Q: A lone tryptophan, set in a strand between a glutamate and a lysine, marks this site on elongation factor 1-gamma from Schistosoma haematobium. The binder is a nanobody.

Target sequence, possibly a single domain: MDAFKRVFSNMDKEEAVSYFWDNFDPEAYSIWSCSYLFSDSLTLLFMTSNLVGGFFQRAVKMSKYGFGIMRIIGEDRNHTIQGIWIWRGTGLIFELDEDLQVDYESYEWKKLDHNSESTKALVHEYFTYKPEDGRLNQYKVFK

Starting nanobody: QVQLQESGGGLVQAGGSLRLSCAASGNSVSNYAIGWYRQAPGKEREFVAAILVSGSTKYADSVKGRFTISRDNAKNTVYLQMNSLKPEDTAVYYCASLDGEYWGQGTQVTVSS

Here is the predicted structure of the unmutated complex.
Amino acid sequence: MDAFKRVFSNMDKEEAVSYFWDNFDPEAYSIWSCSYLFSDSLTLLFMTSNLVGGFFQRAVKMSKYGFGIMRIIGEDRNHTIQGIWIWRGTGLIFELDEDLQVDYESYEWKKLDHNSESTKALVHEYFTYKPEDGRLNQYKVFK
Amino acid sequence: QVQLQESGGGLVQAGGSLRLSCAASGNSVSNYAIGWYRQAPGKEREFVAAILVSGSTKYADSVKGRFTISRDNAKNTVYLQMNSLKPEDTAVYYCASLDGEYWGQGTQVTVSS
């Protein structure tokens, strides 16, 4: 986990994608998507950014067990929060930590099949597509 | 939340063309990575094509050069243009978010020889 976080921070993102797949152990780690359940209630993008930041702050003690990218996609009053996460273990780690129960339930979490072309395409986009490149309003990295 | 509904399936002769539609409601389709999948009788569901949030596209090797995925934000719809159809393309076609969270009901495509 720590070696991957260094690679992601310091190297070209295409190289980070290659490193990730070359070193991913499906018996030790799992890949998850999340989607914010209440996107109809989201209003201004800056308020959504603060909401995601608050989730990261409350999850900070789990940082040694995971890595995540959360994206805010769309415009004021018409956007969503979506994320791709890598957690230590094969289950959903939030169920093991009482402090995260409030925030965890605001998202639908889905374990992804690390062998699928769909998962590989999502991971590649999340690692490489940045706000300055197009439609993404912003993203936030949890590490 | 987004809801997805496929349409445009039917019976077509080999060598023909068909365009499938995936209409989204509840949110903008452009906020999601959307894929097409297909399942033939007695076979496992397989990936066909995807359009990512960025607009980047991916295709299964079996359909490259024949199928085109596109997105029309004004109509809130993703399309799969299927050209040069073969009998082996016969399947139920599904649109779904790439994370597997949201699925349409499926539309039947039948290619006669």

What surrounds the tryptophan?

A: The target's Trp109 belongs to a set of strands, and the site also takes in loops and a helix running through Glu117 to Glu125. Numbering is sequential along each chain, with no antibody scheme. All structures and outcomes here are model predictions, not measurements.

Q: Each step mutates the incumbent, the best nanobody so far. What does N31K do in CDR1? Asn31 packs on the target's Ile73 and hydrogen-bonds to Arg135 and, through its backbone, Gln82.

A: Computed binding goes down sharply, and no reliable pose emerges. Lysine may be repelled by the target's nearby Arg135.

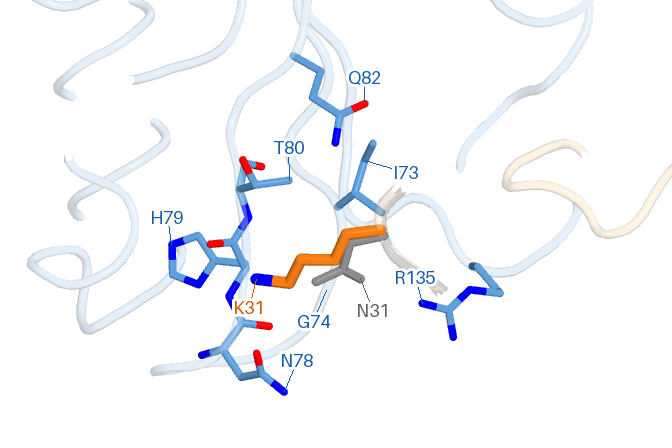
N31K laid onto the starting pose near Ile73, Gln82 and Arg135, with the old side chain gray, the new one orange and target residues blue. In every panel, a dashed line is a polar contact in that particular model; some don't hold up in repeat predictions, and the text doesn't count them.

Q: And S54I in CDR2? Ser54 hydrogen-bonds to the target's Glu125 through both side chain and backbone, and rests on Tyr129.

A: It is predicted to bind far worse, with no convincing placement. Isoleucine is bulkier and lacks the hydroxyl that probably suits the carboxylate.

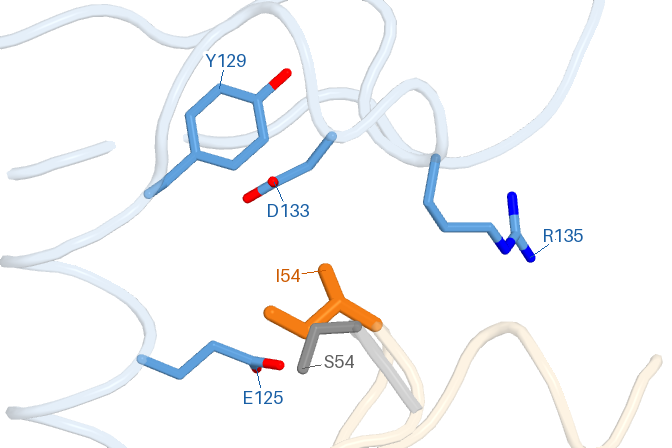
S54I beside the target's Glu125 and Tyr129.

Q: Ser28 in CDR1 hydrogen-bonds to the target's Asn78. What about S28K?

A: Computed binding holds steady, so serine stays. Lys28 forms a salt bridge with the target's Glu75 instead, apparently an even trade.

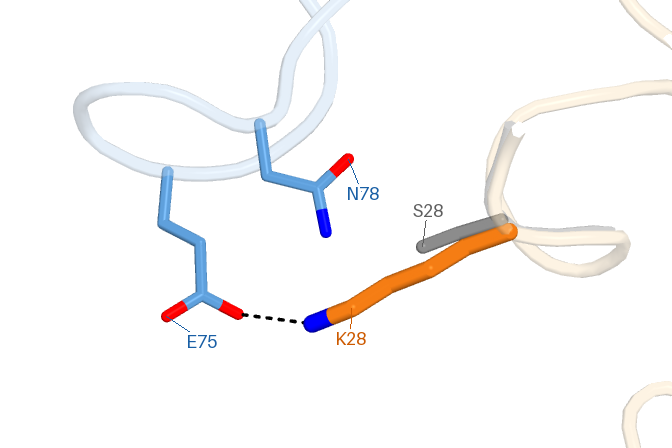
S28K with the target's Glu75 and Asn78.

Q: How does L52M fare in CDR2, where Leu52 lies against the target's Ala121 and Glu125?

A: It is expected to enhance affinity and joins the incumbent. Met52 keeps both contacts and reaches the target's Leu122, although the binder's Val53 loses a backbone hydrogen bond to Glu125. A flexible, unbranched chain may fit the helix surface more closely.

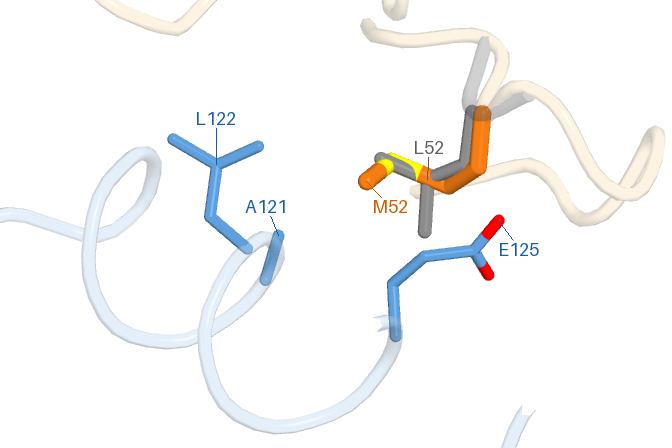
L52M with the target's Ala121, Leu122 and Glu125.

Q: Glu101 in CDR3 packs on the target's Lys110 and on Glu108, a like charge. What does E101D give?

A: Computed binding goes down, and the mutation is dropped. Asp101 gains a salt bridge to the target's Lys110 and a hydrogen bond to Ser35, but remains near Glu108. The binder's Asn31 loses a bond to the target's Asn78 backbone. These mixed changes don't clearly explain the decline.

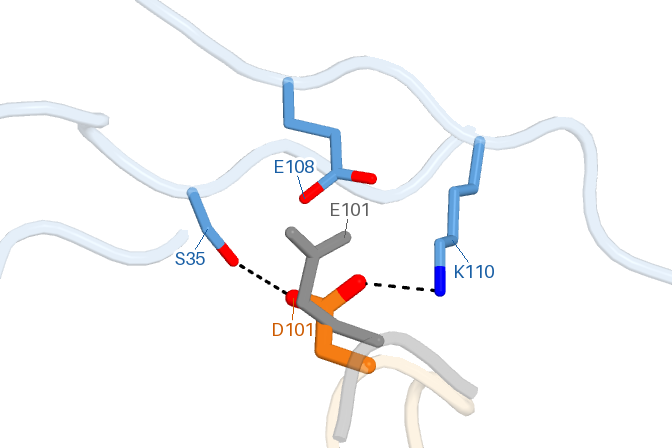
E101D among the target's Ser35, Glu108 and Lys110.

Q: And E101N, putting a neutral amide against those same two target residues?

A: Predicted affinity is essentially unchanged, and the incumbent stands. Asn101 still touches Glu108 and Lys110, so removing the repulsion seems to achieve little alone.

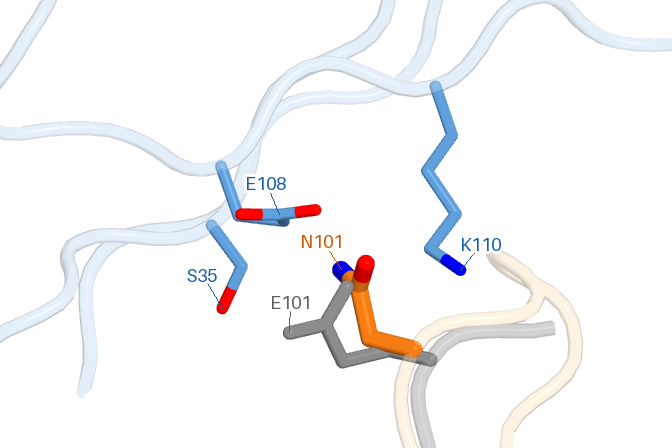
E101N near the target's Glu108 and Lys110.

Q: What if E101K reverses the charge facing that pair?

A: It is predicted to bind about as well, so glutamate remains. Lys101 lies on the target's Ser35 and Glu108 without forming a salt bridge. With an acid and a base side by side, this patch may have little preference for either charge.

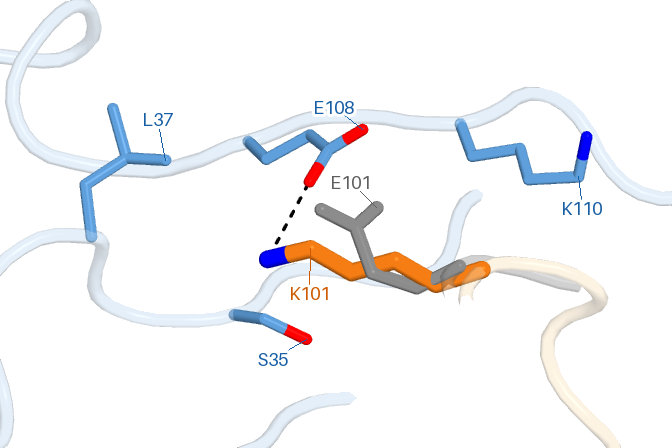
E101K with the target's Ser35, Glu108 and Lys110.

Q: What about L98M with E101Y, both in CDR3? Leu98 touches the target's Leu122, and Glu101 still meets Glu108 and Lys110.

A: The pair is expected to reduce affinity greatly and is discarded. Met98 touches the target's Ser118 and Leu122, while the binder's Met52 loses Leu122. Tyr101 packs on the target's Ser35, Glu108, Trp109 and Lys110, and hydrogen-bonds to Ser33 and the strand backbone. The added contacts don't account for the loss, and neither mutation is tested alone.

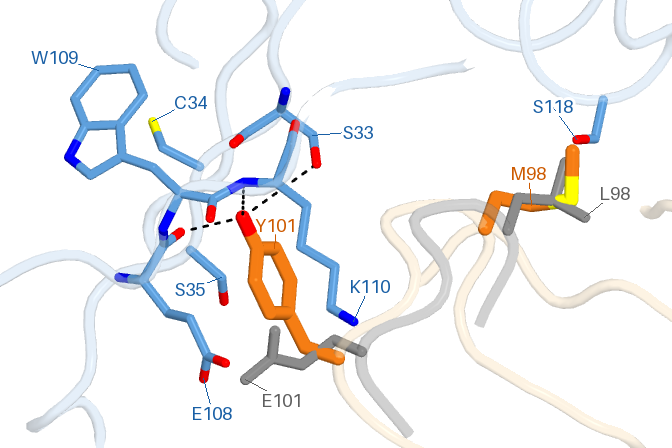
E101Y and L98M with the target's Ser33, Ser35, Trp109 and Ser118.

Q: And K58V with E101F? Lys58 in CDR2 only grazes the target's Ala121, and Glu101 sits as before.

A: Computed binding goes up, and both are carried forward. Val58 hardly meets Ala121 either, but Phe101 spreads over the target's Ser33, Cys34, Ser35, Glu108, Trp109 and Lys110. The binder also gains hydrogen bonds from Val53 to Glu125, Asp99 to Ser33 and Tyr102 to Ser35, while its Gln1 loses one to Leu37. A flat, nonpolar ring plausibly suits these strands, though the credit cannot be divided between the mutations.

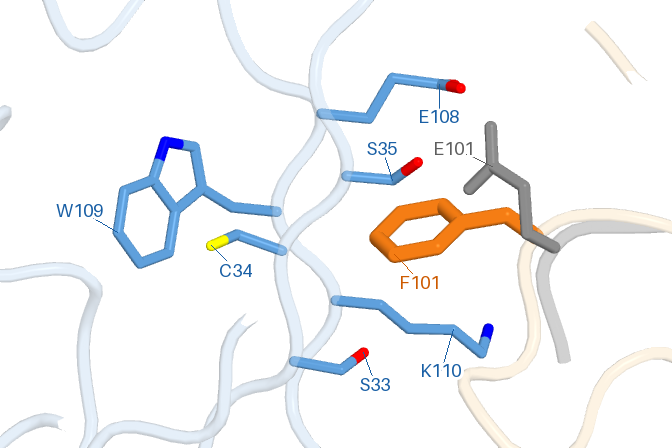
E101F with the target's Ser33 to Ser35 and Glu108 to Lys110.

Q: Leu98 now packs on the target's Ser118 and Leu122, and Tyr102 hydrogen-bonds to its Ser35. What follows from L98G with Y102T?

A: Predicted binding falls steeply, leaving the pose uncertain and the incumbent in place. Glycine has no side chain to lay on the helix, and threonine may be too short to reach the target's Ser35. Either could be responsible.

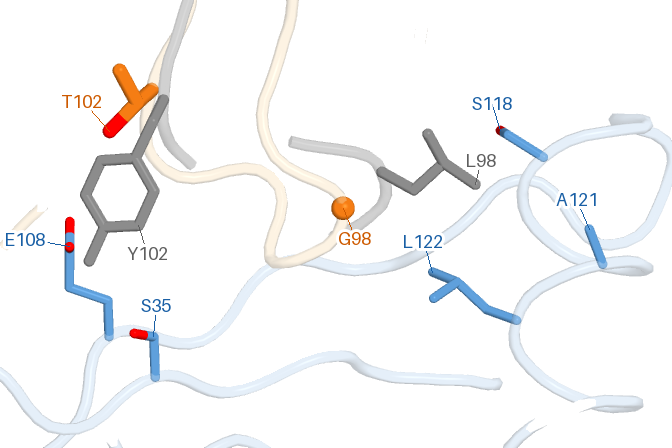
L98G and Y102T laid onto the incumbent's pose near the target's Ser35, Ser118 and Leu122.

Q: In CDR1, Tyr32 rests on the target's Thr80 and Ala33 brushes its Leu122. How do Y32L and A33V do together?

A: This variant is predicted to bind much worse and is set aside. Val33 packs on Leu122, but Leu32 finds no lasting partner. The binder's Ser28 and Asn31 lose their hydrogen bonds to the target's Asn78, and Asn31 also loses its bond to Gln82. One or both mutations probably shift the loop.

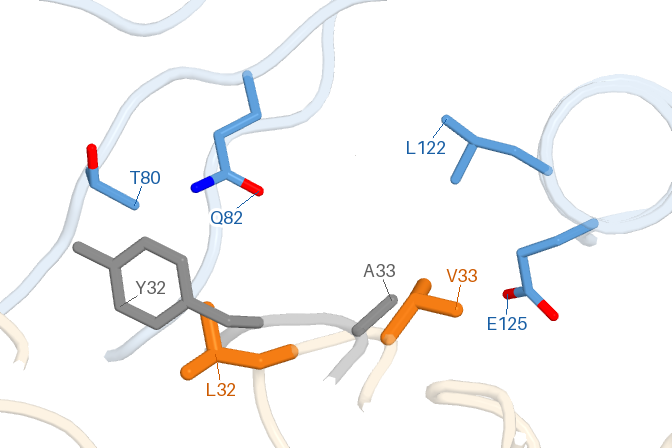
Y32L and A33V near the target's Thr80, Gln82 and Leu122.

Q: What does N31K do on the present incumbent? Here Asn31 touches the target's Ile73, bonds to the Asn78 backbone and uses its own backbone to bond to Gln82.

A: This time it is expected to enhance affinity, and it is kept. Lys31 preserves those contacts and adds packing and another hydrogen bond with the target's Asn78. The binder's Val58 settles onto Ala121, while its Ser28 and Tyr32 let go of Asn78 and Thr80. Unlike in the starting design, Asn31 had no bond to the target's Arg135, so lysine may now escape that repulsion. A mutation's effect can depend on the design around it.

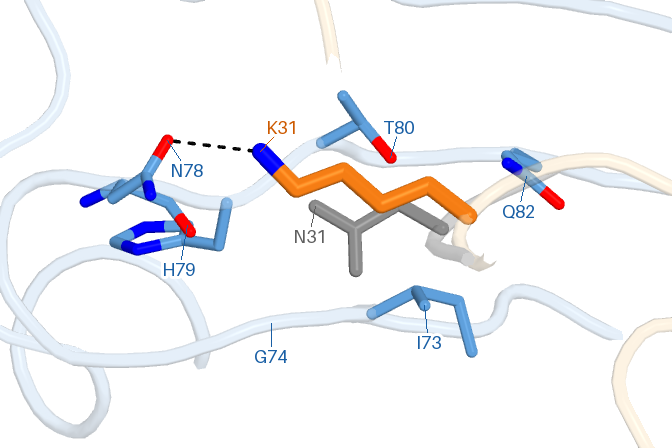
N31K with the target's Ile73, Asn78 and Gln82.

Q: And S54N with D99T? Ser54 still holds the target's Glu125 and Tyr129, and the Asp99 backbone bonds to its Ser33.

A: Computed binding goes down a long way, so neither is adopted. Thr99 keeps its bond and adds packing on Ser33. Asn54 retains only the backbone bond to Glu125 and leaves Tyr129. Given the isoleucine result, losing serine is the likelier cause, though this step doesn't isolate it.

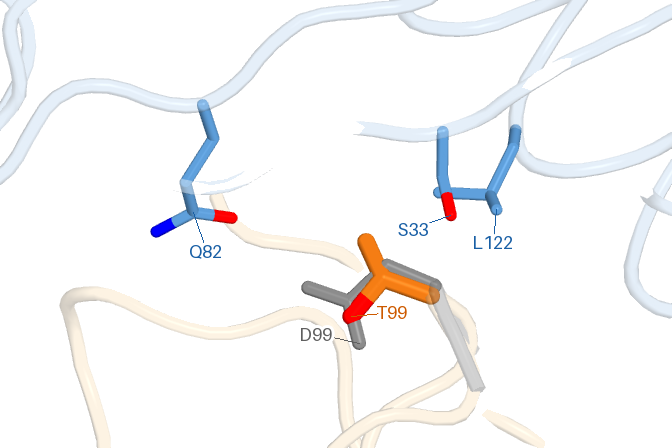
D99T near the target's Ser33, Gln82 and Leu122.

Q: What about L98H alone, replacing the leucine against the target's Ser118 and Leu122?

A: It is expected to reduce affinity severely, and no dependable pose is found. A polar ring probably makes a poor partner for the target's Leu122.

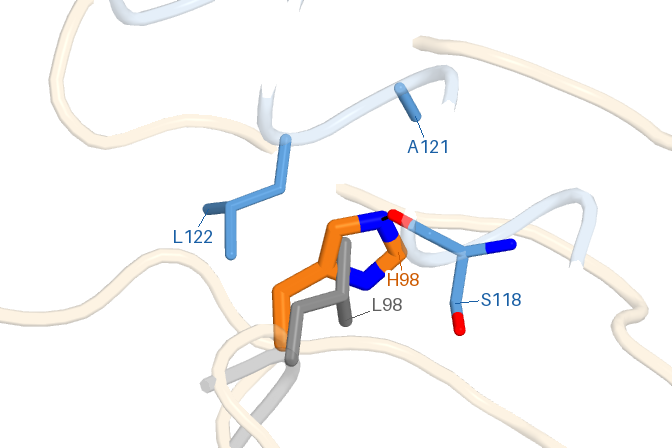
L98H beside the target's Ser118, Ala121 and Leu122.

Q: And L98F, with a nonpolar ring against the same residues?

A: It too is predicted to bind far worse, again without a settled pose, so leucine stays. Hydrophobicity alone seems insufficient. The space probably calls for leucine's size and shape.

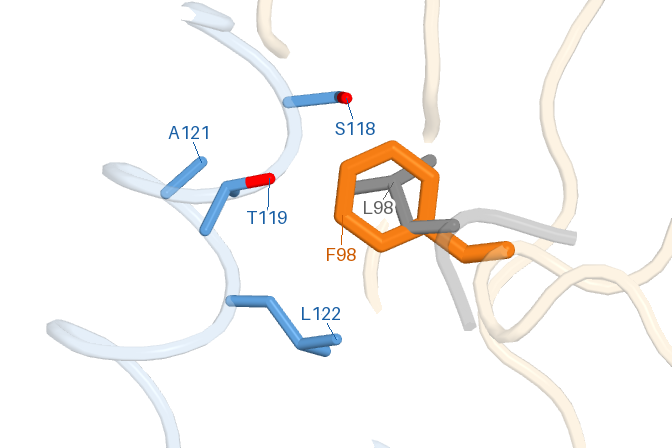
L98F near the target's Ser118, Thr119 and Leu122.

Q: Val53 in CDR2 packs on the target's Ile73. What does V53A do?

A: Computed binding goes down markedly, and valine is retained. Ala53 touches the target's Tyr129 and makes a backbone bond to Glu125, but gives up Ile73. The binder's Lys31 also loses its packing on Asn78 and its bond to Gln82. Valine's branches likely both cover Ile73 and help position CDR1.

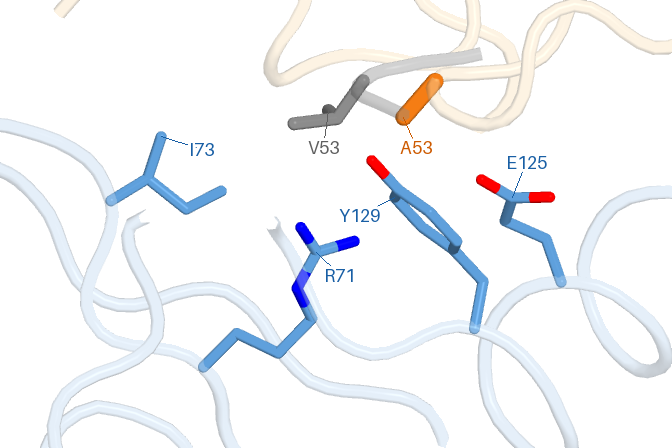
V53A among the target's Ile73, Glu125 and Tyr129.

Q: How about G100R in CDR3, where Gly100 scarcely reaches the target's Lys110?

A: The variant is predicted to bind worse and is not kept. Arg100 packs on the target's Leu112, which doesn't explain the decline. Lost backbone freedom, or a positive charge near Lys110, might contribute.

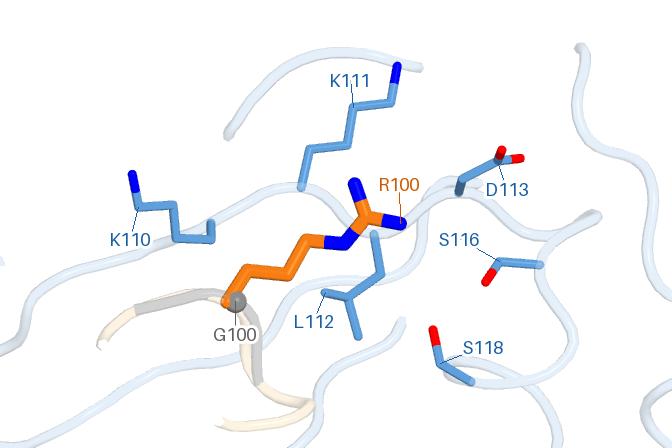
G100R near the target's Lys110 and Leu112.

Q: Which design is best overall?

A: The one carrying N31K, L52M, K58V and E101F. It is predicted to bind far better than the start, with a confidently modelled interface.

Its sequence: QVQLQESGGGLVQAGGSLRLSCAASGNSVSKYAIGWYRQAPGKEREFVAAIMVSGSTVYADSVKGRFTISRDNAKNTVYLQMNSLKPEDTAVYYCASLDGFYWGQGTQVTVSS

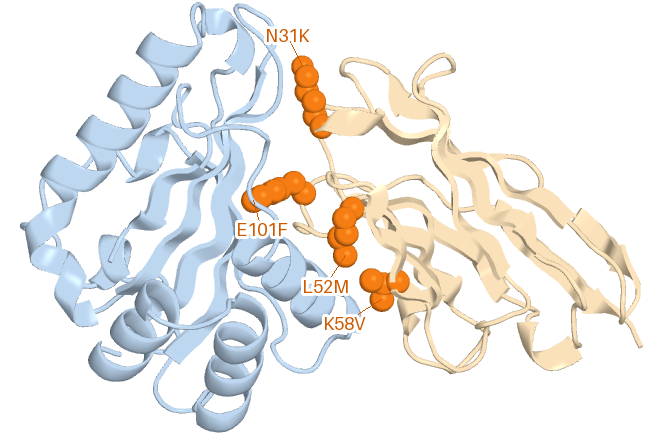
The whole final complex, with the target pale blue, the binder pale orange and side chains that differ from the start as orange spheres.

Q: What does this target want from a binder?

A: Along the target's helix, the predictions favor leucine at binder position 98 against Ser118 and Leu122, methionine at 52 over Ala121 and Glu125, and a small hydroxyl at 54 to bond with Glu125. The binder's framework Tyr37 and Phe47 also meet this helix, though neither is varied.

The target's Ile73 appears to want a branched nonpolar partner, the binder's Val53. Lysine at binder position 31 suits the target's Asn78, apparently provided it stays clear of Arg135. Across the strands around the target's Trp109, the favored design lays phenylalanine from position 101, a gain seen only together with valine at 58.

The predictions argue against rings at binder position 98, larger residues at 54, alanine at 53, arginine at 100, aspartate at 101, and changing 32 and 33 together to leucine and valine. Neither new salt bridge raises computed binding, so side-chain fit looks a better guide here than charge pairing.